The target is a 3'-5' exonuclease from a Thermoplasmatota archaeon.

Target sequence: MMYLFVDTETTGLPPSHPSHLAQWPRLVQLGWILSEETGEVIMQDTAIVRPEGYYIPDRVTRIHGISTQQAYQQGISLNDALQRLTQALRFSHYLIGHNIDYDYHVLLAEFHRKHIDTLFSNYPRFCTMKSPQVMEFVRIMRGTNHRQYPKLSDLYRLLFDERVQQAHDALADAKTCADCFFQLKKIGVI

Starting minibinder sequence: MRDRRFERDRRVFRALFALFEALKERLRENNGDGDSEDFRAVLRLLQLVFKRVYRRFIRRRKEERR

In silico complex, binder last:
């Protein structure tokens, strides 16, 4: 069993109508980690993605630290980023992320824009944010019955009693998600 | 030997988590009667026990990494 942990930084918020792929925000940074089910990391990658006919709004740059100018100077082509991801997908059985449906649709829209036929359609997914068992663990540790979804940094703090060192970087966030996932498995929550 | 201690702790977490879920399900079925207050008190106690046991488990795991 192989797991692919994925996180993205993007140009904005999900669309009002999720079925409209062209409305999804654009990929700015991709991070992923391919792991065995034991937690052993087989492969990982991170890439800033060069914009293609769009810009990165200042408000999202303030969140993830990546400006349009930086993405042009340091980014790889979208096609190259998607090809690297595709190779990792061939070895994986589950896509895992914190609110993974968001990242899934951002990436699916990019595959569609590039007319790349992909294994990504209907790919099995696990969400560390929306899982009922994860939510129950969070409610227990918070001492509340609120149904509010945890931020990834909050989940990490509840699981490890430590603060995350780095946030809003795609590979760092994928690593944080992987750490949470394997800890939840280790203690029998999932 | 350390693996055996970990497996015992894991069994405790699974049991506490399963008991918590079972009691919550029972409360949903019996909502609004006087026995519901006793079940809610037990759930609050279970939350405290789970939290305390888990934090001690994490402290031990941190010490083992050193």
């Amino acid at each position: 069993m192989m797991y692919l942990f994925v996180d993205t930084e993007t140009t904005g918020l999900p669309p009002s109508h999720p079925s409209h792929l062209a409305q999804w925000p654009r990929l700015v940074q991709l991070g992923w980690i391919l792991s065995e089910e034991t937690g052993e990391v087989i492969m990982q990658d991170t890439a800033i993605v060069r914009p293609e006919g769009y810009y990165i709004p200042d408000r999202v740059t303030r969140i993830h630290g990546i400006s349009t100018q930086q993405a042009y100077q340091q980014g790889i082509s979208l096609n190259d980023a998607l090809q690297r991801l595709t190779q990792a997908l061939r070895f994986s059985h589950y896509l895992i992320g914190h609110n993974i449906d968001y990242d899934y649709h951002v990436l699916l829209a990019e595959f569609h824009r590039k007319h790349i036929d992909t294994l990504f359609s209907n790919y099995p997914r696990f969400c560390t944010m929306k899982s009922p068992q994860v939510m129950e663990f969070v409610r227990i540790m918070r001492g509340t019955n609120h149904r509010q979804y945890p931020k990834l940094s909050d989940l990490y703090r509840l699981l490890f009693d430590e603060r995350v060192q780095q946030a809003h970087d795609a590979l760092a966030d994928a690593k944080t998600c992987a750490d949470c996932f394997f800890q939840l498995k280790k203690i029998g929550v999932i | 030997m350390r693996d055996r201690r970990f497996e015992r702790d894991r069994r405790v977490f699974r049991a506490l988590f399963a008991l918590f879920e079972a009691l919550k399900e029972r409360l949903r079925e019996n909502n609004g009667d006087g026995d519901s207050e006793d079940f809610r008190a037990v759930l609050r106690l279970l939350q405290l026990v789970f939290k305390r046991v888990y934090r001690r488990f994490i402290r031990r795991r941190k010490e083992e990494r050193r």

All structures and binding effects described here are computed predictions, not measurements.

Q: Binder K24, in the first helix, forms a salt bridge with target E136 and lies near the like-charged R139. What does the substitution K24E do?

A: It is expected to reduce affinity, and the candidate has no reliable bound structure. Reversing the charge probably turns attraction to E136 into repulsion, outweighing any benefit near R139. The starting sequence remains the working design.

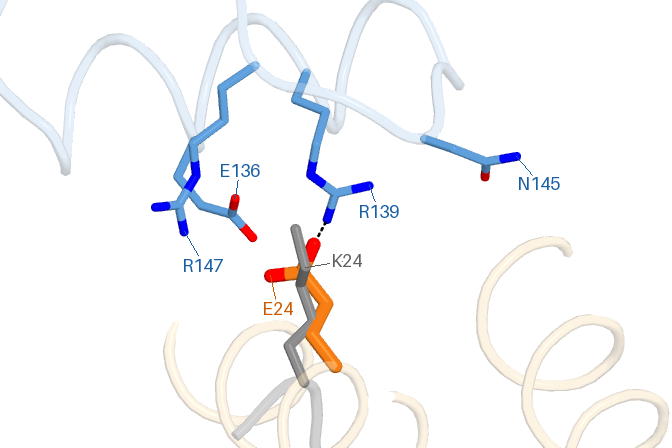
K24E near target E136, R139 and R147, with the old side chain in gray, the new one in orange and target residues in blue. Each close-up shows one of several predicted models, with close polar atoms joined by dashes; the description keeps to bonds found in a majority of the models.

Q: Binder R2, at the start of the first helix, has no lasting contact with the target. How does R2E fare?

A: Predicted affinity is higher, and R2E enters the working design. E2 does not touch the target either, and some contacts elsewhere disappear, so the interface does not explain the gain. A negative charge may stabilize the N-terminal end of this arginine-rich helix.

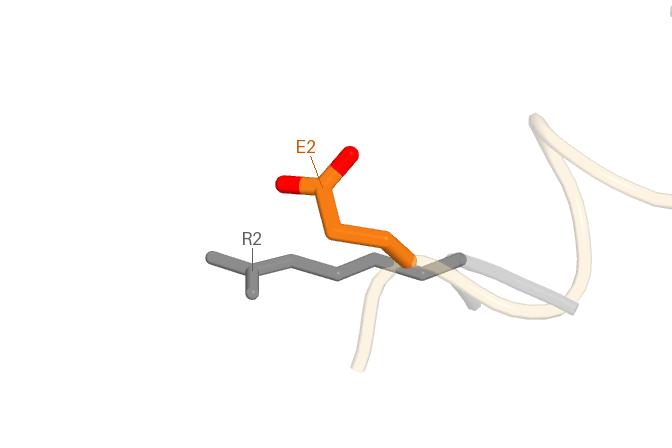
R2E, with no target residue near enough to be drawn.

Q: In the second helix, binder K51 rests against target M141. What follows from K51R?

A: The candidate ranks better, so K51R is carried forward. R51 still lies against M141, while binder K24 is no longer near target R147. Arginine's longer reach and flat tip may cover the methionine better, though the contacts do not establish this.

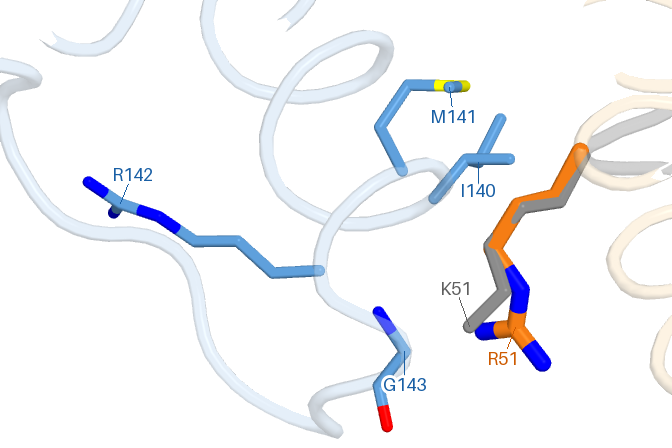
K51R beside target I140, M141 and R142.

Q: Binder R59, in the second helix, only grazes target D161. What happens with R59L?

A: Predicted affinity is much lower, and R59 stays. L59 meets target F160, but binder I58 loses that contact. Binder K62 also loses its salt bridge to D161, and binder R55 its hydrogen bond to the M141 backbone. The new hydrophobic contact may draw the helix into a less favorable position.

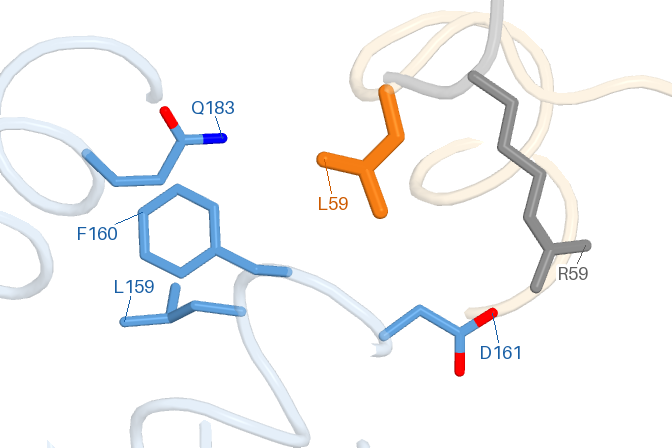
R59L near target F160 and D161, with the old binder overlaid on the new pose.

Q: Binder R14, in the first helix, lies against target I187 and G188. Does R14M change anything?

A: Predicted affinity is essentially unchanged, and the working design keeps R14. M14 touches G188 but not I187. The positive charge appears to contribute little here.

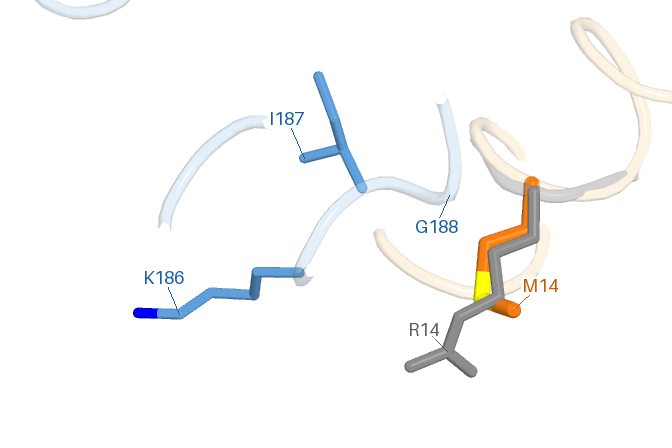
R14M beside target K186, I187 and G188.

Q: Binder Y54, in the second helix, sits among target F137, M141, L159 and I187, and hydrogen-bonds to Q183 and the L159 backbone. What is the effect of Y54L?

A: This is a far poorer predicted binder, with no dependable placement on the target, and it is set aside. Leucine is hydrophobic but shorter than tyrosine and has no hydroxyl, so it probably neither fills the pocket nor satisfies its polar groups.

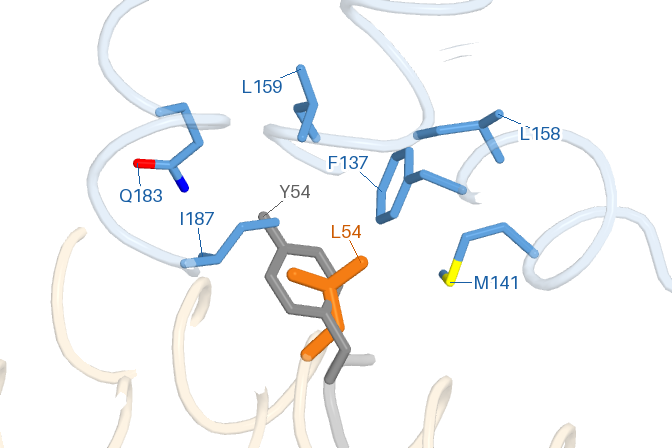
Y54L among target F137, M141, L159, Q183 and I187.

Q: How does R14Q compare, with glutamine replacing the binder arginine next to target I187 and G188?

A: It ranks about level with the working design and is not adopted. Q14 touches G188, and its backbone hydrogen-bonds to that of I187. Such a bond needs no particular side chain, which fits a tolerant position.

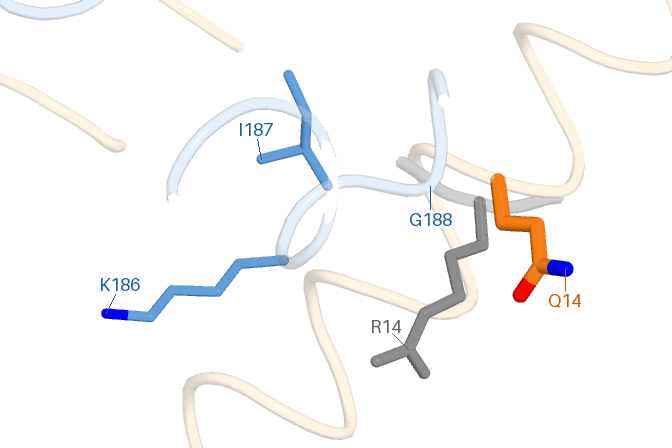
R14Q next to target K186, I187 and G188.

Q: Binder R10 touches target K186, binder F20 touches I140, and binder F50 lies against F137, I140 and M141. What comes of combining R10K, F20Y and F50Y?

A: The combination is expected to reduce affinity sharply, yields no trustworthy complex and is dropped. A hydroxyl at position 50 could be costly among those hydrophobic neighbors, but the three effects cannot be separated.

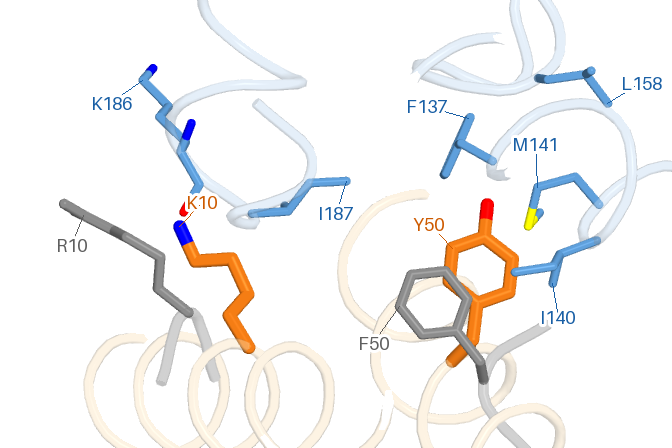
F50Y and R10K near target F137, I140, M141 and K186, with the candidate overlaid on the earlier design's pose.

Q: What about R14K, which keeps a positive charge on the binder beside target I187 and G188?

A: There is no appreciable change in predicted affinity, so R14 remains. K14 touches the same target residues. With methionine, glutamine and lysine all performing like arginine, this position seems to accept a range of long, flexible side chains.

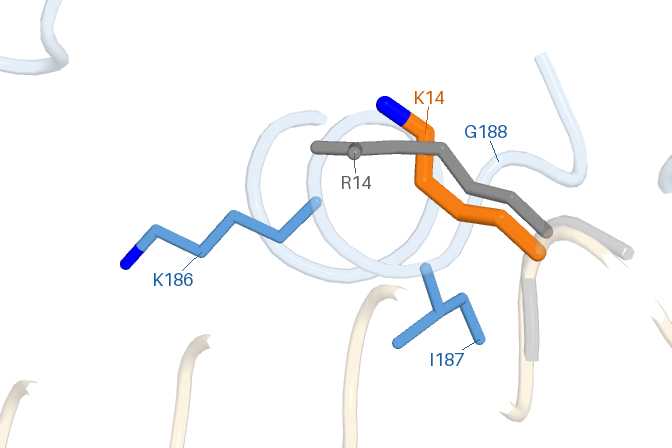
R14K alongside target K186, I187 and G188.

Q: Binder Y54 contacts target F137, M141, L159 and I187 and hydrogen-bonds to Q183 and the L159 backbone. How does Y54E perform?

A: It ranks far worse, without a credible binding mode, and Y54 is retained. Glutamate gives up the ring and would bring a charge into a largely hydrophobic pocket, where shedding water is probably costly.

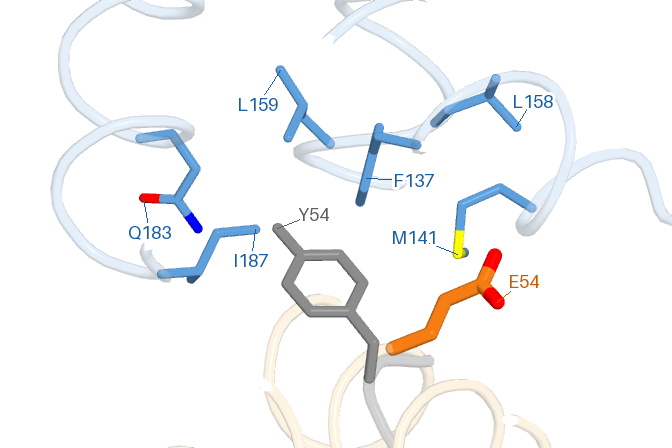
Y54E near target F137, M141, L159 and Q183, with the candidate overlaid on the earlier design's pose.

Q: Binder F17, in the first helix, leans on target E136, F137 and V189. What does F17L do?

A: Predicted affinity is lower, and the substitution is not kept. L17 reaches only V189, and binder R55 loses its hydrogen bond to the M141 backbone. The smaller side chain probably covers this patch less well than the ring.

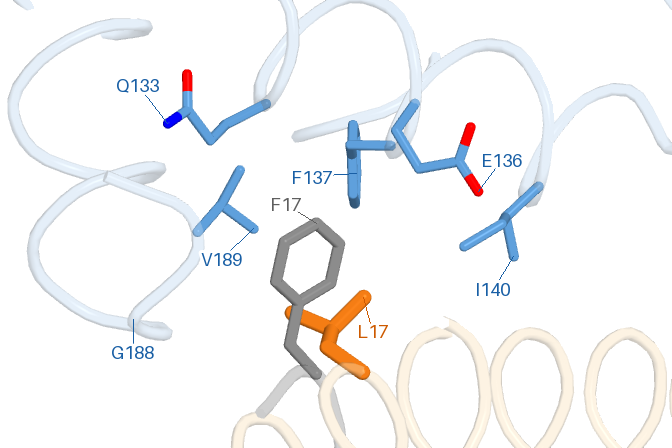
F17L near target E136, F137 and V189.

Q: What results from Y54N, which swaps the binder tyrosine that touches target F137, M141, L159, Q183 and I187 for a small polar residue?

A: The candidate is a much poorer predicted binder and is discarded. N54 touches M141 and hydrogen-bonds to the backbone of target L158, but tyrosine's other contacts are gone and the surrounding packing rearranges. Leucine, glutamate and asparagine all fall well short, suggesting that the pocket needs tyrosine's combination of bulk and hydrogen-bonding reach.

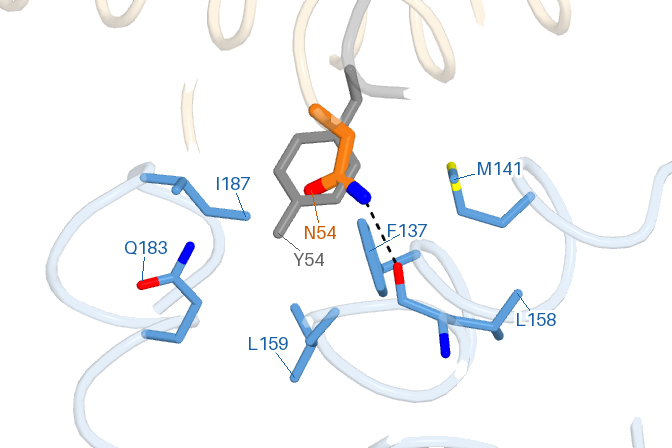
Y54N among target M141, L158, L159 and Q183.

Q: Binder R51 lies along target M141. What is the outcome of R51V?

A: It is expected to reduce affinity, so R51 stays. V51 touches both I140 and M141, yet binder R55 loses its hydrogen bond to the M141 backbone. Valine branches close to the main chain and is a weak helix former, which may offset the added hydrophobic contact.

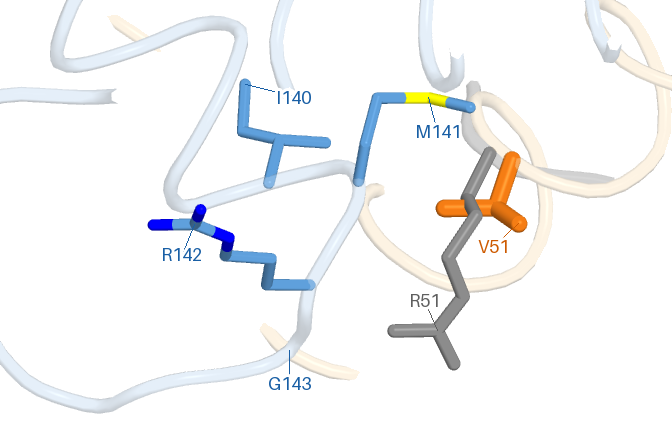
R51V beside target I140 and M141.

Q: Binder R10 touches target K186, binder R51 touches M141, and binder I58 in the second helix rests on F160 and D161. How do R10M, R51N and I58R fare together?

A: Predicted affinity is far lower, no convincing complex emerges, and none is kept. Asparagine may be too short at position 51, or arginine may fit poorly against F160. This candidate cannot tell us which substitution is responsible.

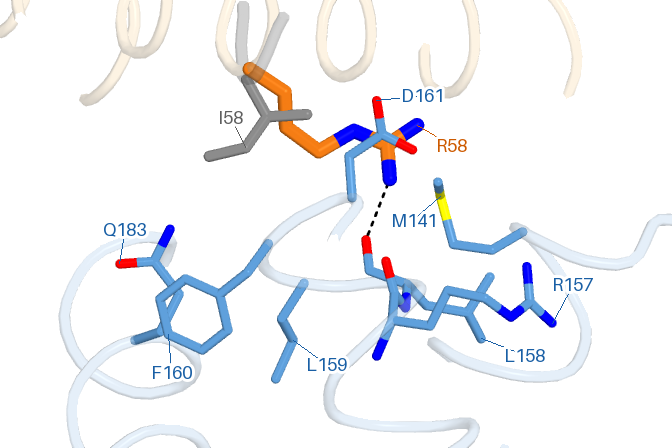
I58R near target L159, F160 and D161.

Q: What happens when R51I puts isoleucine in place of the binder arginine that contacts target M141?

A: The candidate ranks much worse, has no well-defined bound position and is rejected. Like valine, isoleucine branches near the backbone, whereas lysine and arginine are long and flexible. Shape may matter more than hydrophobicity here, although it is unclear why isoleucine costs more than valine.

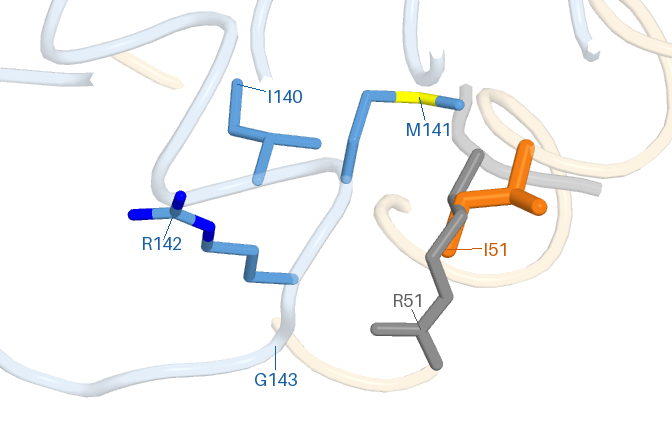
R51I next to target I140, M141 and R142.

Q: Binder R10 contacts target K186, binder F20 contacts I140, and binder I58 contacts F160 and D161. What do R10L, F20Y and I58L do together?

A: They are expected to enhance affinity greatly, and all three join the working design. L10 lies against K186 and I187, probably adding hydrophobic packing while removing a positive charge near the lysine. Y20 keeps I140, also touches E136, and hydrogen-bonds to E136 and R139. L58 adds L159 to the contacts isoleucine made.

Each is a plausible contributor, but none is tested alone. F20Y also appears with R10K and F50Y in a much poorer predicted binder, so it does not guarantee a gain.

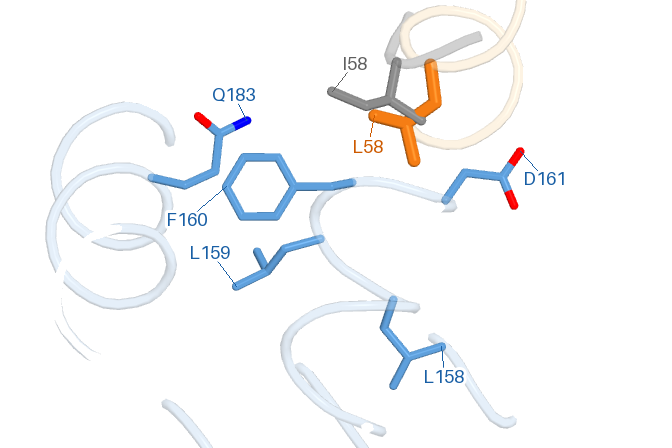
I58L against target L159, F160 and D161.

Q: Binder F6 just brushes target K186, while binder D9 and R61 make no consistent target contact. What is the effect of F6A, D9Y and R61V?

A: This candidate is a poorer predicted binder, and the working design stands. None of the new residues holds a contact with the target. However, binder F50 loses F137 and M141, and binder R55 loses its hydrogen bond to the M141 backbone. The effect is probably indirect, perhaps through helix stability or positioning, and cannot be assigned to one substitution.

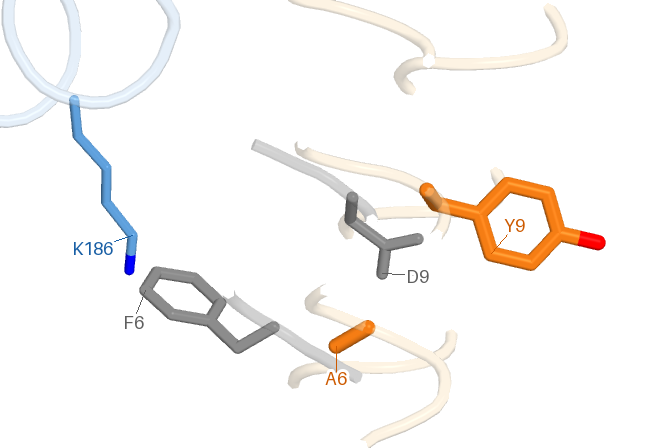
F6A and D9Y, with target K186 drawn.

Q: Binder E64, near the end of the second helix, has no persistent target contact. How does E64A compare?

A: It ranks about the same and is not taken up. A64 also stays clear of the target, and both residues suit a helix, which may explain the indifference.

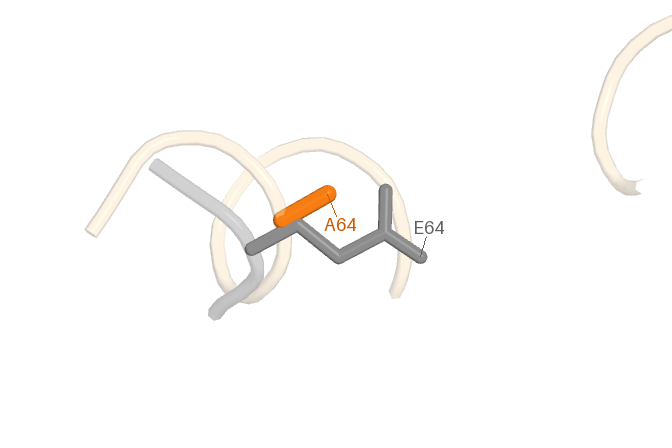
E64A, with no target residue close enough to show.

The best design overall carries R2E, R10L, F20Y, K51R and I58L. Its predicted affinity is far higher than that of the starting design, and its interface is modelled with confidence.

Final sequence: MEDRRFERDLRVFRALFALYEALKERLRENNGDGDSEDFRAVLRLLQLVFRRVYRRFLRRRKEERR

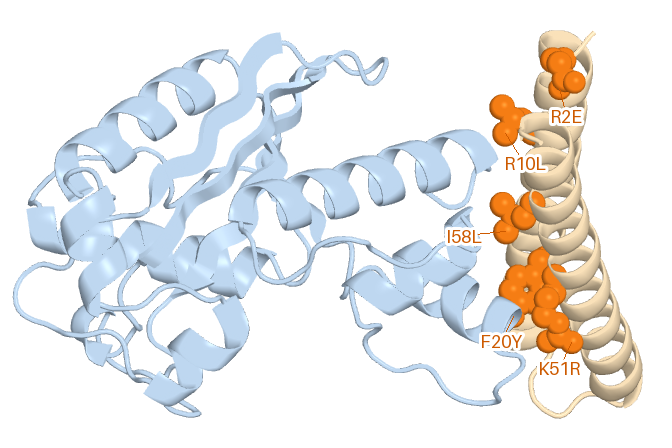
The final complex, with the target in pale blue, the binder in pale orange and the side chains that differ from the start as orange spheres.

For this target, the predictions favor two helices covering the hydrophobic surface formed by target F137, I140, M141, L159, I187 and V189. The clearest preference is for tyrosine at binder position 54, where it packs into a pocket and hydrogen-bonds to target Q183 and the L159 backbone. Phenylalanine is preferred to leucine at 17. Binder F13 and F50 add aromatic packing, though neither is varied alone. Leucines at 10 and 58 and tyrosine at 20 are favored as a set.

Around this core, the predictions favor long, positively charged binder side chains: lysine at 24 to pair with target E136, and arginine at 51 to lie along M141 and hydrogen-bond to the I140 backbone. Binder R55 bonds to the M141 backbone, while K62 and R65 form salt bridges with target D161 and E162. Glutamate at 2 is favored without touching the target, and positions 14 and 64 tolerate the substitutions tried.

The choices to avoid, according to the predictions, are smaller or charged replacements for Y54, glutamate at 24, valine or isoleucine at 51, and leucine at 59, where a new hydrophobic contact comes with the loss of neighboring interactions.